# Mutations in a minibinder against a Bacteroidota HTH lysR-type domain-containing protein

The target is an HTH lysR-type domain-containing protein from Bacteroidota.

Target sequence: MKDLLRPDLTFRLTGRLWVESADDRFMGIGRLELLRQIQQHGSISKAAQEMGMSYKRAWDLVSSLNAQGSRPLVLTQTGGKRGGGTVVTPEGEALIAEFEALQTRFQAFMAAEAARLF

Starting binder sequence: MKELLERIRREAVRRVVKRVAEEKGKVLSVSVFAGAMLDRERGVVEFLLSIVVDTENGRRRIRVERTVEVPEEEVEEALRVAELFDDKLVELYQ

Folding the sequences together gives this model.
């Protein structure tokens, strides 16, 4: 491929990974980041604000994840006294770890292919 | 305001479960995920529900959105109620 490319231009290989069900998207890099922001802030509203999206949009994404998981991935819970908030469940944490590992392998694959192509 | 929203939630779940049971048969479980926000510009609370009904013949997800008008004198209560929805638990029907 290199001899098919202009030598004065820089090329790179890009792609975006999604896990989808038959009816809906389930997991991708944007939803991964949303879960991480919820983990950090304990709030869908604050996570949405940090990502520059509306609360309704963020809520829709979380509700989609919860509807497609075998168990809830995000819950709102009451802490001891008045403390409370939104938490990522152990199942949600496992999903984060699994998708991060998958994303890492995907990026490694693209890097290897780019070295062959450019 | 909290009691009103909880009544709306309960009625919505009951209606959805009844409809789904009629279409899909025996209900095995029900999951509810709720959210609420204050729209200050319109003076309303937007109440959001995701109701997932598992049946012997498949799963249905029904999203319900309800707008509740909030009089000016009730805005402080509406804000307090919206904050309390961060503490709502997902109910499971078994």
């Amino acid at each position: 491929m290199k001899d098919l490319l202009r030598p004065d231009l820089t090329f790179r290989l890009t792609g975006r990974l999604w896990v989808e069900s038959a009816d809906d998207r389930f997991m991708g890099i944007g939803r991964l980041e949303l879960l991480r922001q919820i983990q950090q802030h304990g709030s869908i509203s604050k996570a949405a604000q940090e990502m520059g999206m509306s609360y309704k949009r963020a809520w829709d994404l979380v509700s989609s994840l919860n509807a497609q998981g075998s168990r809830p991935l995000v819950l709102t819970q009451t802490g001891g006294k008045r403390g409370g908030g939104t938490v990522v469940t152990p199942e949600g944490e496992a999903l984060i770890a699994e998708f991060e590992a998958l994303q890492t392998r995907f990026q490694a694959f693209m890097a290897a292919e780019a070295a062959r192509l450019f | 305001m909290k009691e009103l929203l909880e009544r709306i939630r309960r009625e919505a779940v009951r209606r959805v479960v009844k409809r789904v049971a009629e279409e899909k048969g025996k209900v095995l479980s029900v999951s509810v995920f709720a959210g609420a926000m204050l729209d200050r510009e319109r003076g309303v609370v937007e109440f959001l529900l995701s109701i997932v009904v598992d049946t012997e013949n498949g799963r249905r997800r029904i999203r319900v959105e309800r707008t509740v008008e909030v009089p000016e004198e009730e805005v402080e209560e509406a804000l307090r109620v919206a904050e309390l929805f961060d503490d709502k638990l997902v109910e499971l029907y078994q």

None of these binders has been made or assayed, so every structure and every effect on binding is a computed prediction.

Step 1. D86S is favored by the calculation and is carried forward. Position 86 lies in a binder loop, where aspartate only grazes the target's T76, as does the serine that replaces it. The mutation removes a negative charge and leaves a small hydroxyl-bearing side chain, while elsewhere the binder's E46 loses its salt bridge to the target's K56. These contacts do not explain the gain.

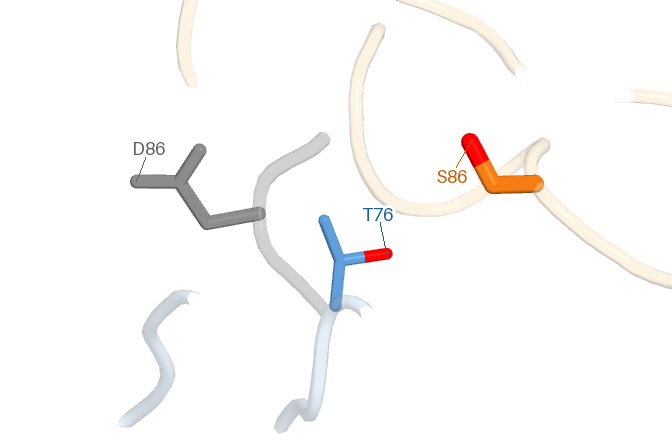
D86S beside the target's T76, with the old side chain in gray, the new one in orange and the target in blue. Throughout, dashed lines are the polar contacts of just the one model drawn; some don't hold up in repeat predictions, and the text doesn't count them.

Step 2. L48W is predicted to weaken binding greatly, so leucine stays. From the binder's second strand, L48 rests against W59 on a target helix, a natural pairing of an aliphatic side chain with an aromatic ring. The mutant cannot be placed reliably on the target. Tryptophan is also hydrophobic, but its broad, rigid rings may not fit the space that leucine fills.

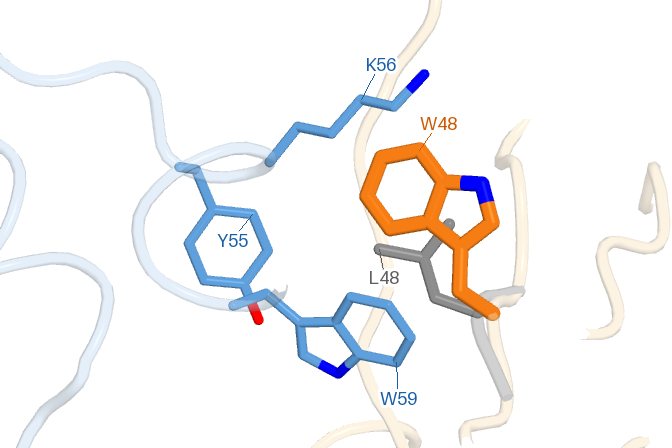
L48W with the target's Y55, K56 and W59.

Step 3. M37E and R61F together are strongly disfavored, and neither is kept. The binder's M37, on the first strand, lies against the target's Y55 and K56. Its R61, on the third strand, forms a salt bridge with the target's D60, hydrogen-bonds to S63 and leans on S63 and S64. Phenylalanine cannot supply those polar bonds, but with both positions changed and no trustworthy model of the complex, the loss cannot be assigned to either mutation.

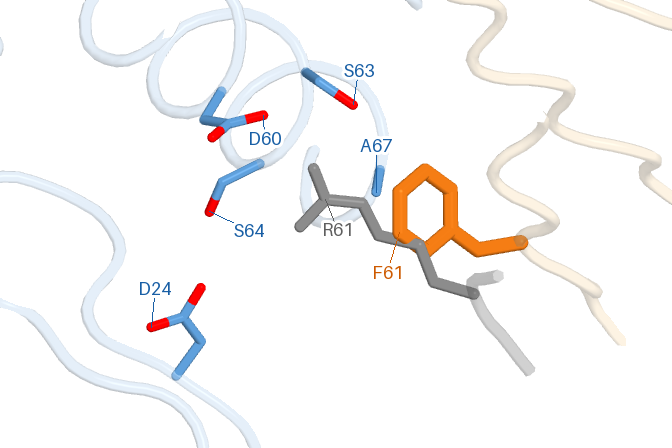
R61F with the target's D24, D60, S63, S64 and A67.

Step 4. With L48N, predicted binding falls far below that of the best design so far, and the mutation is dropped. No dependable bound arrangement emerges. Asparagine is close to leucine in size, but it brings a polar amide to the spot that faces the target's W59. Alongside step 2, this suggests that the position depends on both shape and nonpolar character.

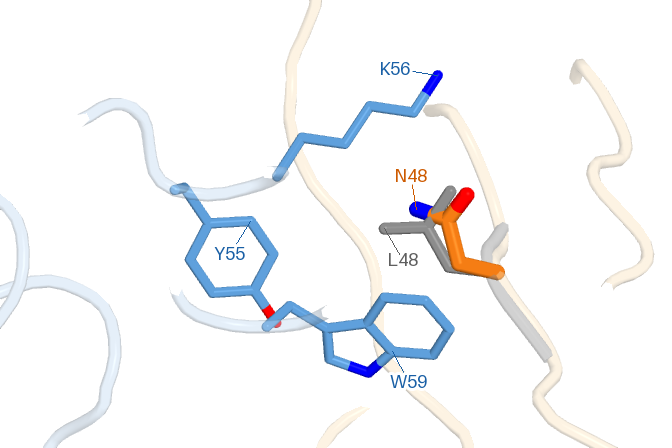
L48N shown against the target's Y55, K56 and W59.

Step 5. The calculation disfavors A36L, and alanine remains. At this first-strand position, alanine and leucine both make only glancing contact with the target's Y55, so the extra carbons add no real packing there. Elsewhere, the binder's E46 regains its salt bridge to the target's K56, and the binder's L48 settles against the same lysine. The contacts leave the decline unexplained, and show that a model can gain interactions yet rank lower.

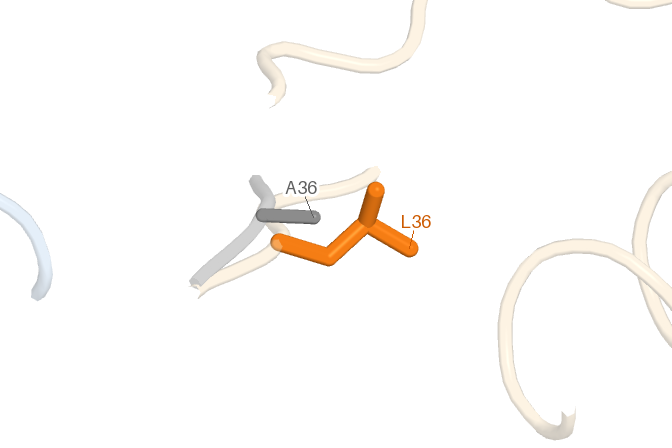
A36L on the binder, with no target residue near enough to be drawn.

Step 6. R59I combined with E83V is predicted to weaken binding sharply, and both are discarded. The binder's R59, on the third strand, hydrogen-bonds to the backbone of the target's A67, which an isoleucine side chain cannot do. E83, in the binder's second helix, has a backbone hydrogen bond with the target's T76, and valine is generally less suited to helices than glutamate. Either mutation could matter, and the modelled complex is too uncertain to distinguish them.

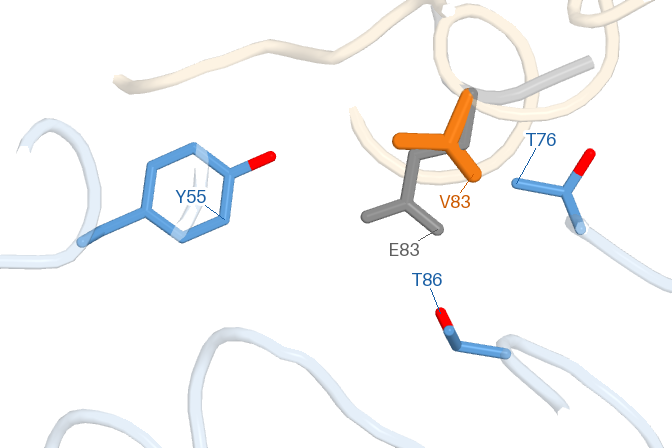
E83V with the target's Y55, T76 and T86.

Step 7. R61L is disfavored relative to the best design so far, which keeps its arginine. Leucine gives up the salt bridge to the target's D60, the hydrogen bond to S63 and the packing along S63 and S64, and sits against A67 instead. New hydrogen bonds run from the binder's S50 to the target's S63 and from the binder's R59 to the backbone of the target's G69. They apparently fail to compensate, suggesting that this polar stretch of helix is better served by a long, charged hydrogen-bond donor.

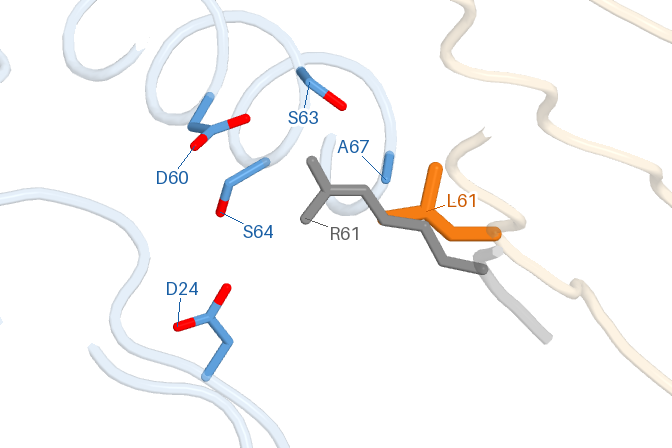
R61L near the target's D24, D60, S63, S64 and A67.

Step 8. F33L and R80E are jointly predicted to weaken binding and are not retained. On the binder's first strand, F33 covers the target's I44, W59, V62 and S63, whereas the smaller leucine no longer reaches I44. Position 80, in the second helix, has no persistent contact with the target as either residue, and the binder's S86 gains a backbone hydrogen bond to the target's T76. Reduced hydrophobic coverage is a plausible cause, although the charge reversal at position 80 cannot be excluded.

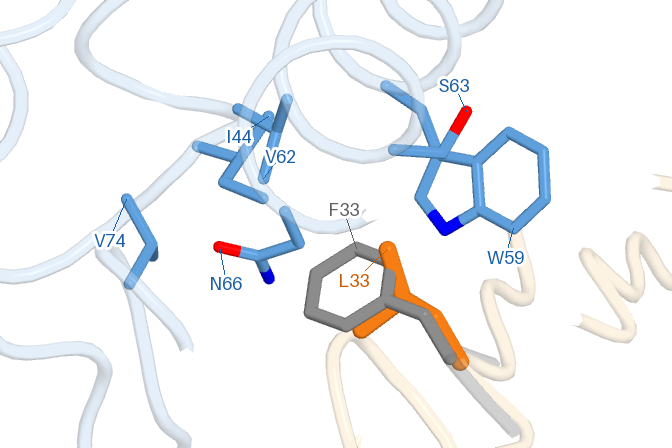
F33L among the target's I44, W59, V62, S63, N66 and V74.

Step 9. M37D and D87G are jointly predicted to strengthen binding, and they join D86S in the best design so far. Aspartate keeps methionine's contact with the target's Y55 but lets go of K56, which the binder's L48 now meets. Position 87, on the fourth strand, makes no lasting target contact before or after. A shorter side chain at 37 or a more flexible backbone at 87 might let the surfaces settle together, but neither mutation is tested alone.

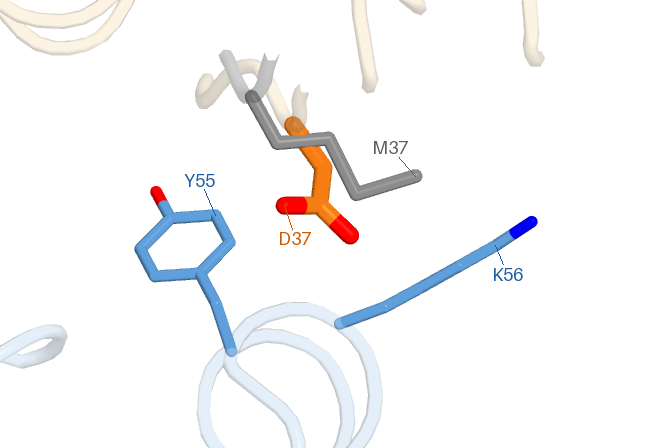
M37D beside the target's Y55 and K56.

Step 10. L48G with L84I is heavily disfavored by the calculation, and the pair is set aside. Beforehand, the binder's L48 lies against the target's K56 and W59, while L84, in the binder's second helix, touches the target's T78. The mutant has no well-defined position on the target. Glycine removes the side chain at 48 altogether, which fits the earlier sensitivity of that site, though the altered branching at 84 may contribute.

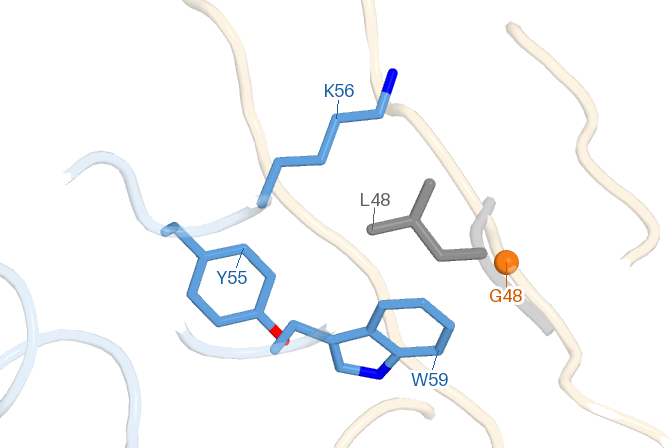
L48G with the target's Y55, K56 and W59.

Step 11. L48V brings a large drop in predicted binding, so leucine is again retained. Valine is nonpolar too, but it is a carbon shorter and branches closer to the backbone, and it may fall short of the target's K56 and W59. That remains an inference, since the calculation yields no reliable complex. Even a substitution that looks conservative, and that normally suits a strand, can be costly at an interface.

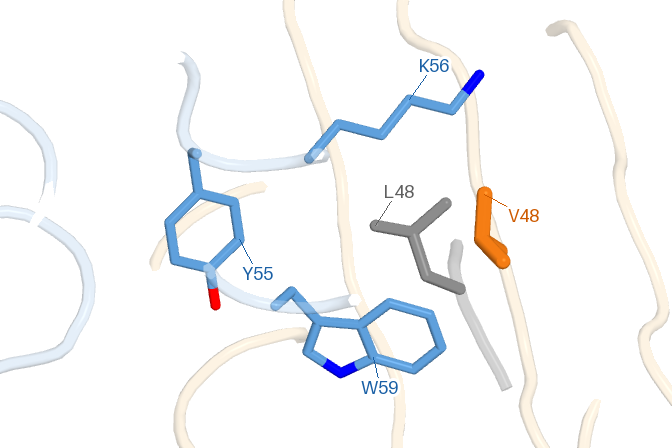
L48V alongside the target's Y55, K56 and W59.

Step 12. R59E and E65A together are strongly disfavored, leaving the best design so far unchanged. Both lie on the binder's third strand, where R59 donates a hydrogen bond to the backbone of the target's A67 and E65 forms a salt bridge with the target's K56. Glutamate cannot replace arginine as a donor, and alanine has no charge to offer a lysine. The mutant's placement is uncertain, and the step does not show which loss matters more.

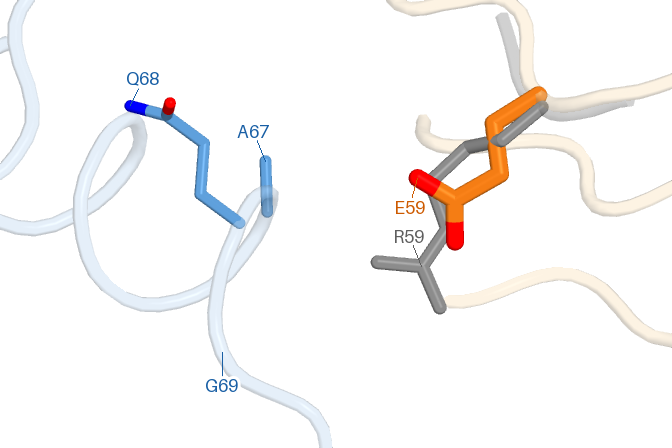
R59E near the target's A67, Q68 and G69.

Step 13. S50Y is predicted to make binding much weaker and is not adopted. The binder's S50 lies on the same face of the second strand as L48, tucked against the target's W59. With tyrosine, the calculation finds no convincing way to seat the binder. Both side chains carry a hydroxyl, so the likelier difficulty is the added ring, which may crowd a place where the two proteins come close.

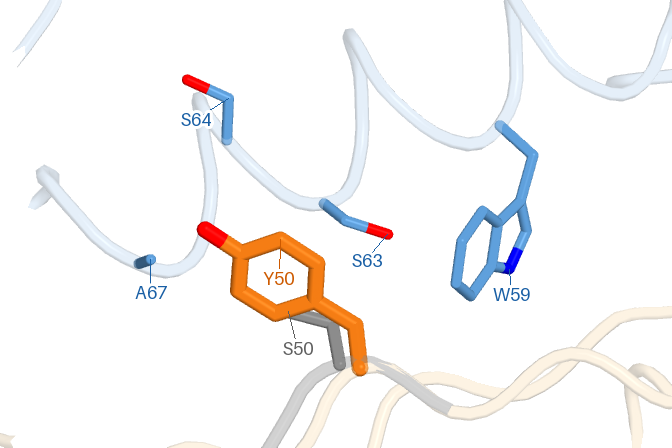
S50Y with the target's W59, S63, S64 and A67.

Step 14. L84P is disfavored by the calculation, and the leucine stays. The binder's L84 rests on the target's T78, whereas proline holds no consistent contact with the target. Proline also lacks the backbone amide hydrogen that helices use for their internal bonds. The decline could therefore reflect lost packing, a disturbed second helix, or both.

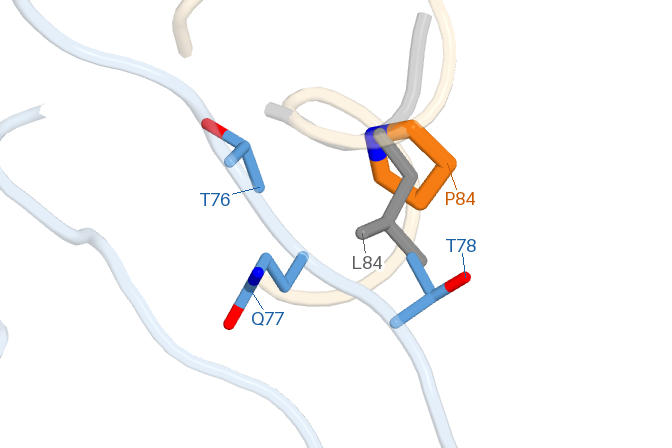
L84P beside the target's T76, Q77 and T78.

Step 15. E91Q is predicted to strengthen binding and becomes part of the best design so far. On the binder's fourth strand, glutamate has no stable contact with the target, while glutamine just brushes P72 in a target loop. A neutral amide may be easier than a charge to accommodate near the nonpolar proline ring. So light a contact offers only a tentative explanation.

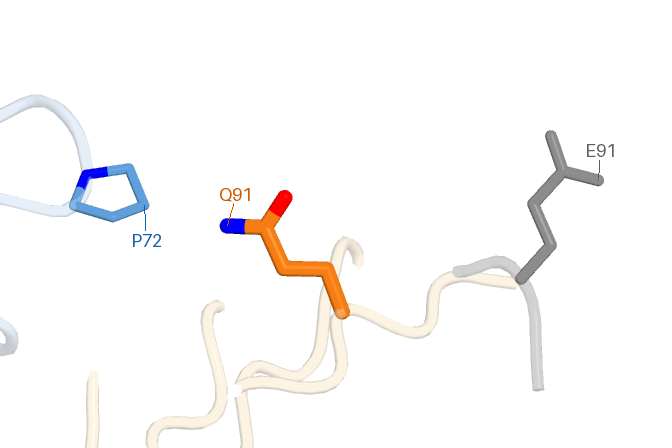
E91Q next to the target's P72.

Step 16. The calculation strongly disfavors L48F, which is not kept. In the best design so far, the binder's L48 nestles among the target's Y55, K56 and W59. Phenylalanine might seem a good partner for those aromatic neighbors, yet it gives no credible bound structure. As with tryptophan, a flat ring probably cannot reproduce the fit of leucine's compact, branched tip.

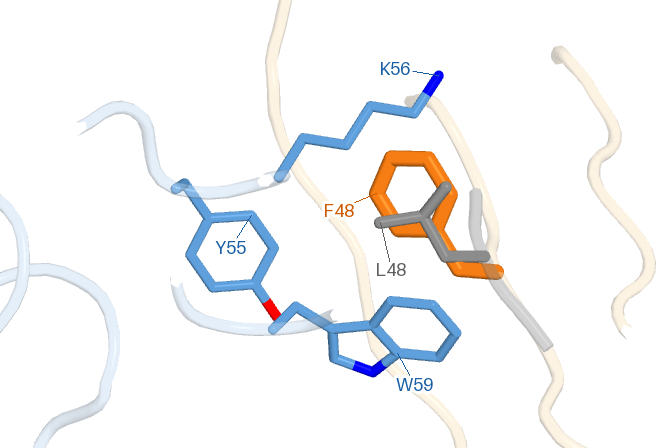
L48F among the target's Y55, K56 and W59.

Step 17. R61F, now on its own, is predicted to weaken binding greatly, and arginine is retained. Here the binder's R61 hydrogen-bonds to the target's S63 and lies along S63 and A67, while phenylalanine keeps only the A67 contact. The effects spread to the target's Y55, which loses its hydrogen bonds with the binder's A36 and S86 and its packing with L48. In exchange, the binder's F33 reaches the target's I44, and the binder's R59 and E83 bond to the target's G69 backbone and Y55, respectively. Arginine may thus help hold the whole interface in register, and its loss could have been enough to cause the result in step 3.

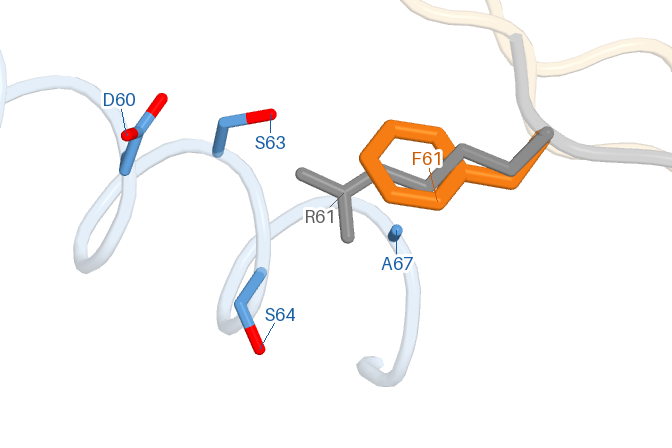
R61F with the target's D60, S63, S64 and A67.

Step 18. A36R is heavily disfavored, so alanine stays. At this stage the binder's A36 hydrogen-bonds through its backbone to the target's Y55. Arginine has the same backbone groups, but the mutant cannot be positioned with any certainty. Taken with A36L, the result suggests that a larger side chain, whether nonpolar or charged, is unwelcome at this point on the first strand.

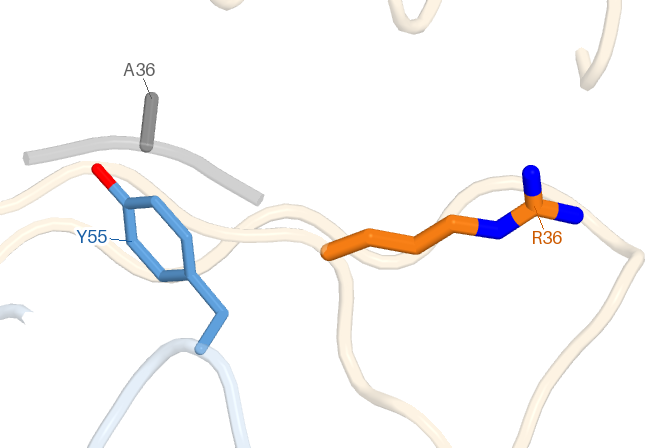
A36R beside the target's Y55.

Step 19. A34P together with L48F causes a steep fall in predicted binding, and neither is carried forward. The backbone of the binder's A34, on the first strand, hydrogen-bonds to the target's W59, and the binder's L48 fits against the target's Y55, K56 and W59. Proline could distort the strand, but there is no reliable complex to inspect. L48F is already strongly disfavored alone, so this step says little about A34P itself.

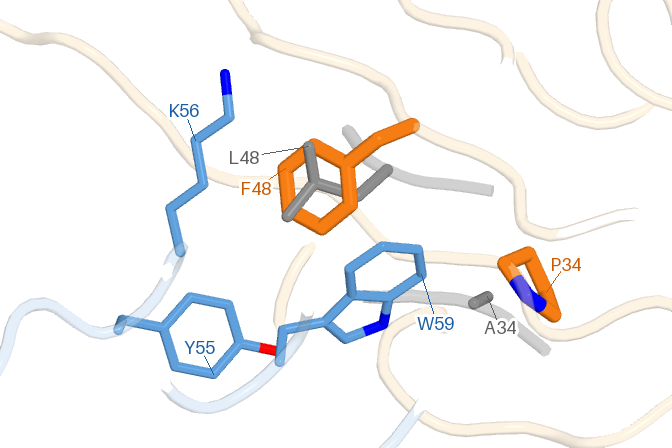
L48F and A34P with the target's Y55, K56 and W59.

The best design overall is the one from step 15, carrying M37D, D86S, D87G and E91Q. The calculation favors it over the starting design by a wide margin and models its interface with confidence.

Final binder sequence: MKELLERIRREAVRRVVKRVAEEKGKVLSVSVFAGADLDRERGVVEFLLSIVVDTENGRRRIRVERTVEVPEEEVEEALRVAELFSGKLVQLYQ

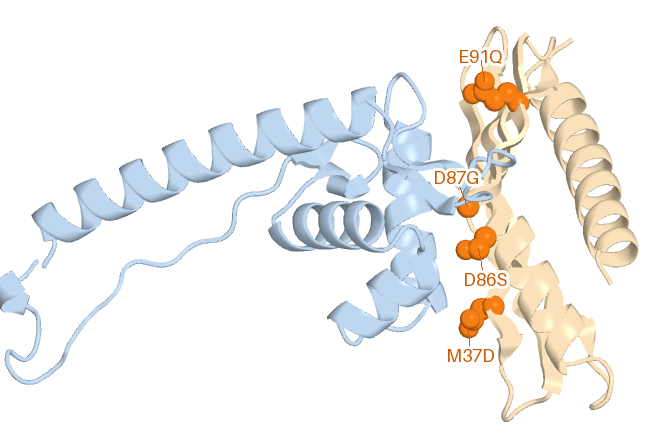
The whole final complex, with the target in pale blue, the binder in pale orange and the side chains that differ from the start as orange spheres.

The predictions favor a binder that lays its strands across the target helix running from Y55 to Q68, with closely fitted packing around the target's W59. The clearest preference is for leucine at binder position 48, where larger, smaller and polar replacements are all strongly disfavored. Small residues are preferred nearby, with serine at 50 and alanine at 36. The binder's F33 covers the target's W59, V62 and S63, although its replacement is tested only in a pair, and the backbones of the binder's A34 and A36 bond to the target's W59 and Y55, respectively.

Around this center, the favored design matches the target's polar groups. Arginine at binder position 61, bonded to the target's S63, is preferred over both leucine and phenylalanine. The binder's R59 bonds to the backbone of the target's A67, its R63 pairs with the target's D60, and its E46 and E65 pair with the target's K56, though no step isolates their contributions. The binder's D37 and S86 meet the target's Y55, its S86 and G87 make backbone hydrogen bonds with the target's T76, and its L89 rests on the target's P72 and L75. Neutral polar residues are favored over acidic ones at binder positions 86 and 91. The predictions argue against replacing L48, adding bulk at 36 or 50, making 61 hydrophobic, or putting proline into the helix at 84.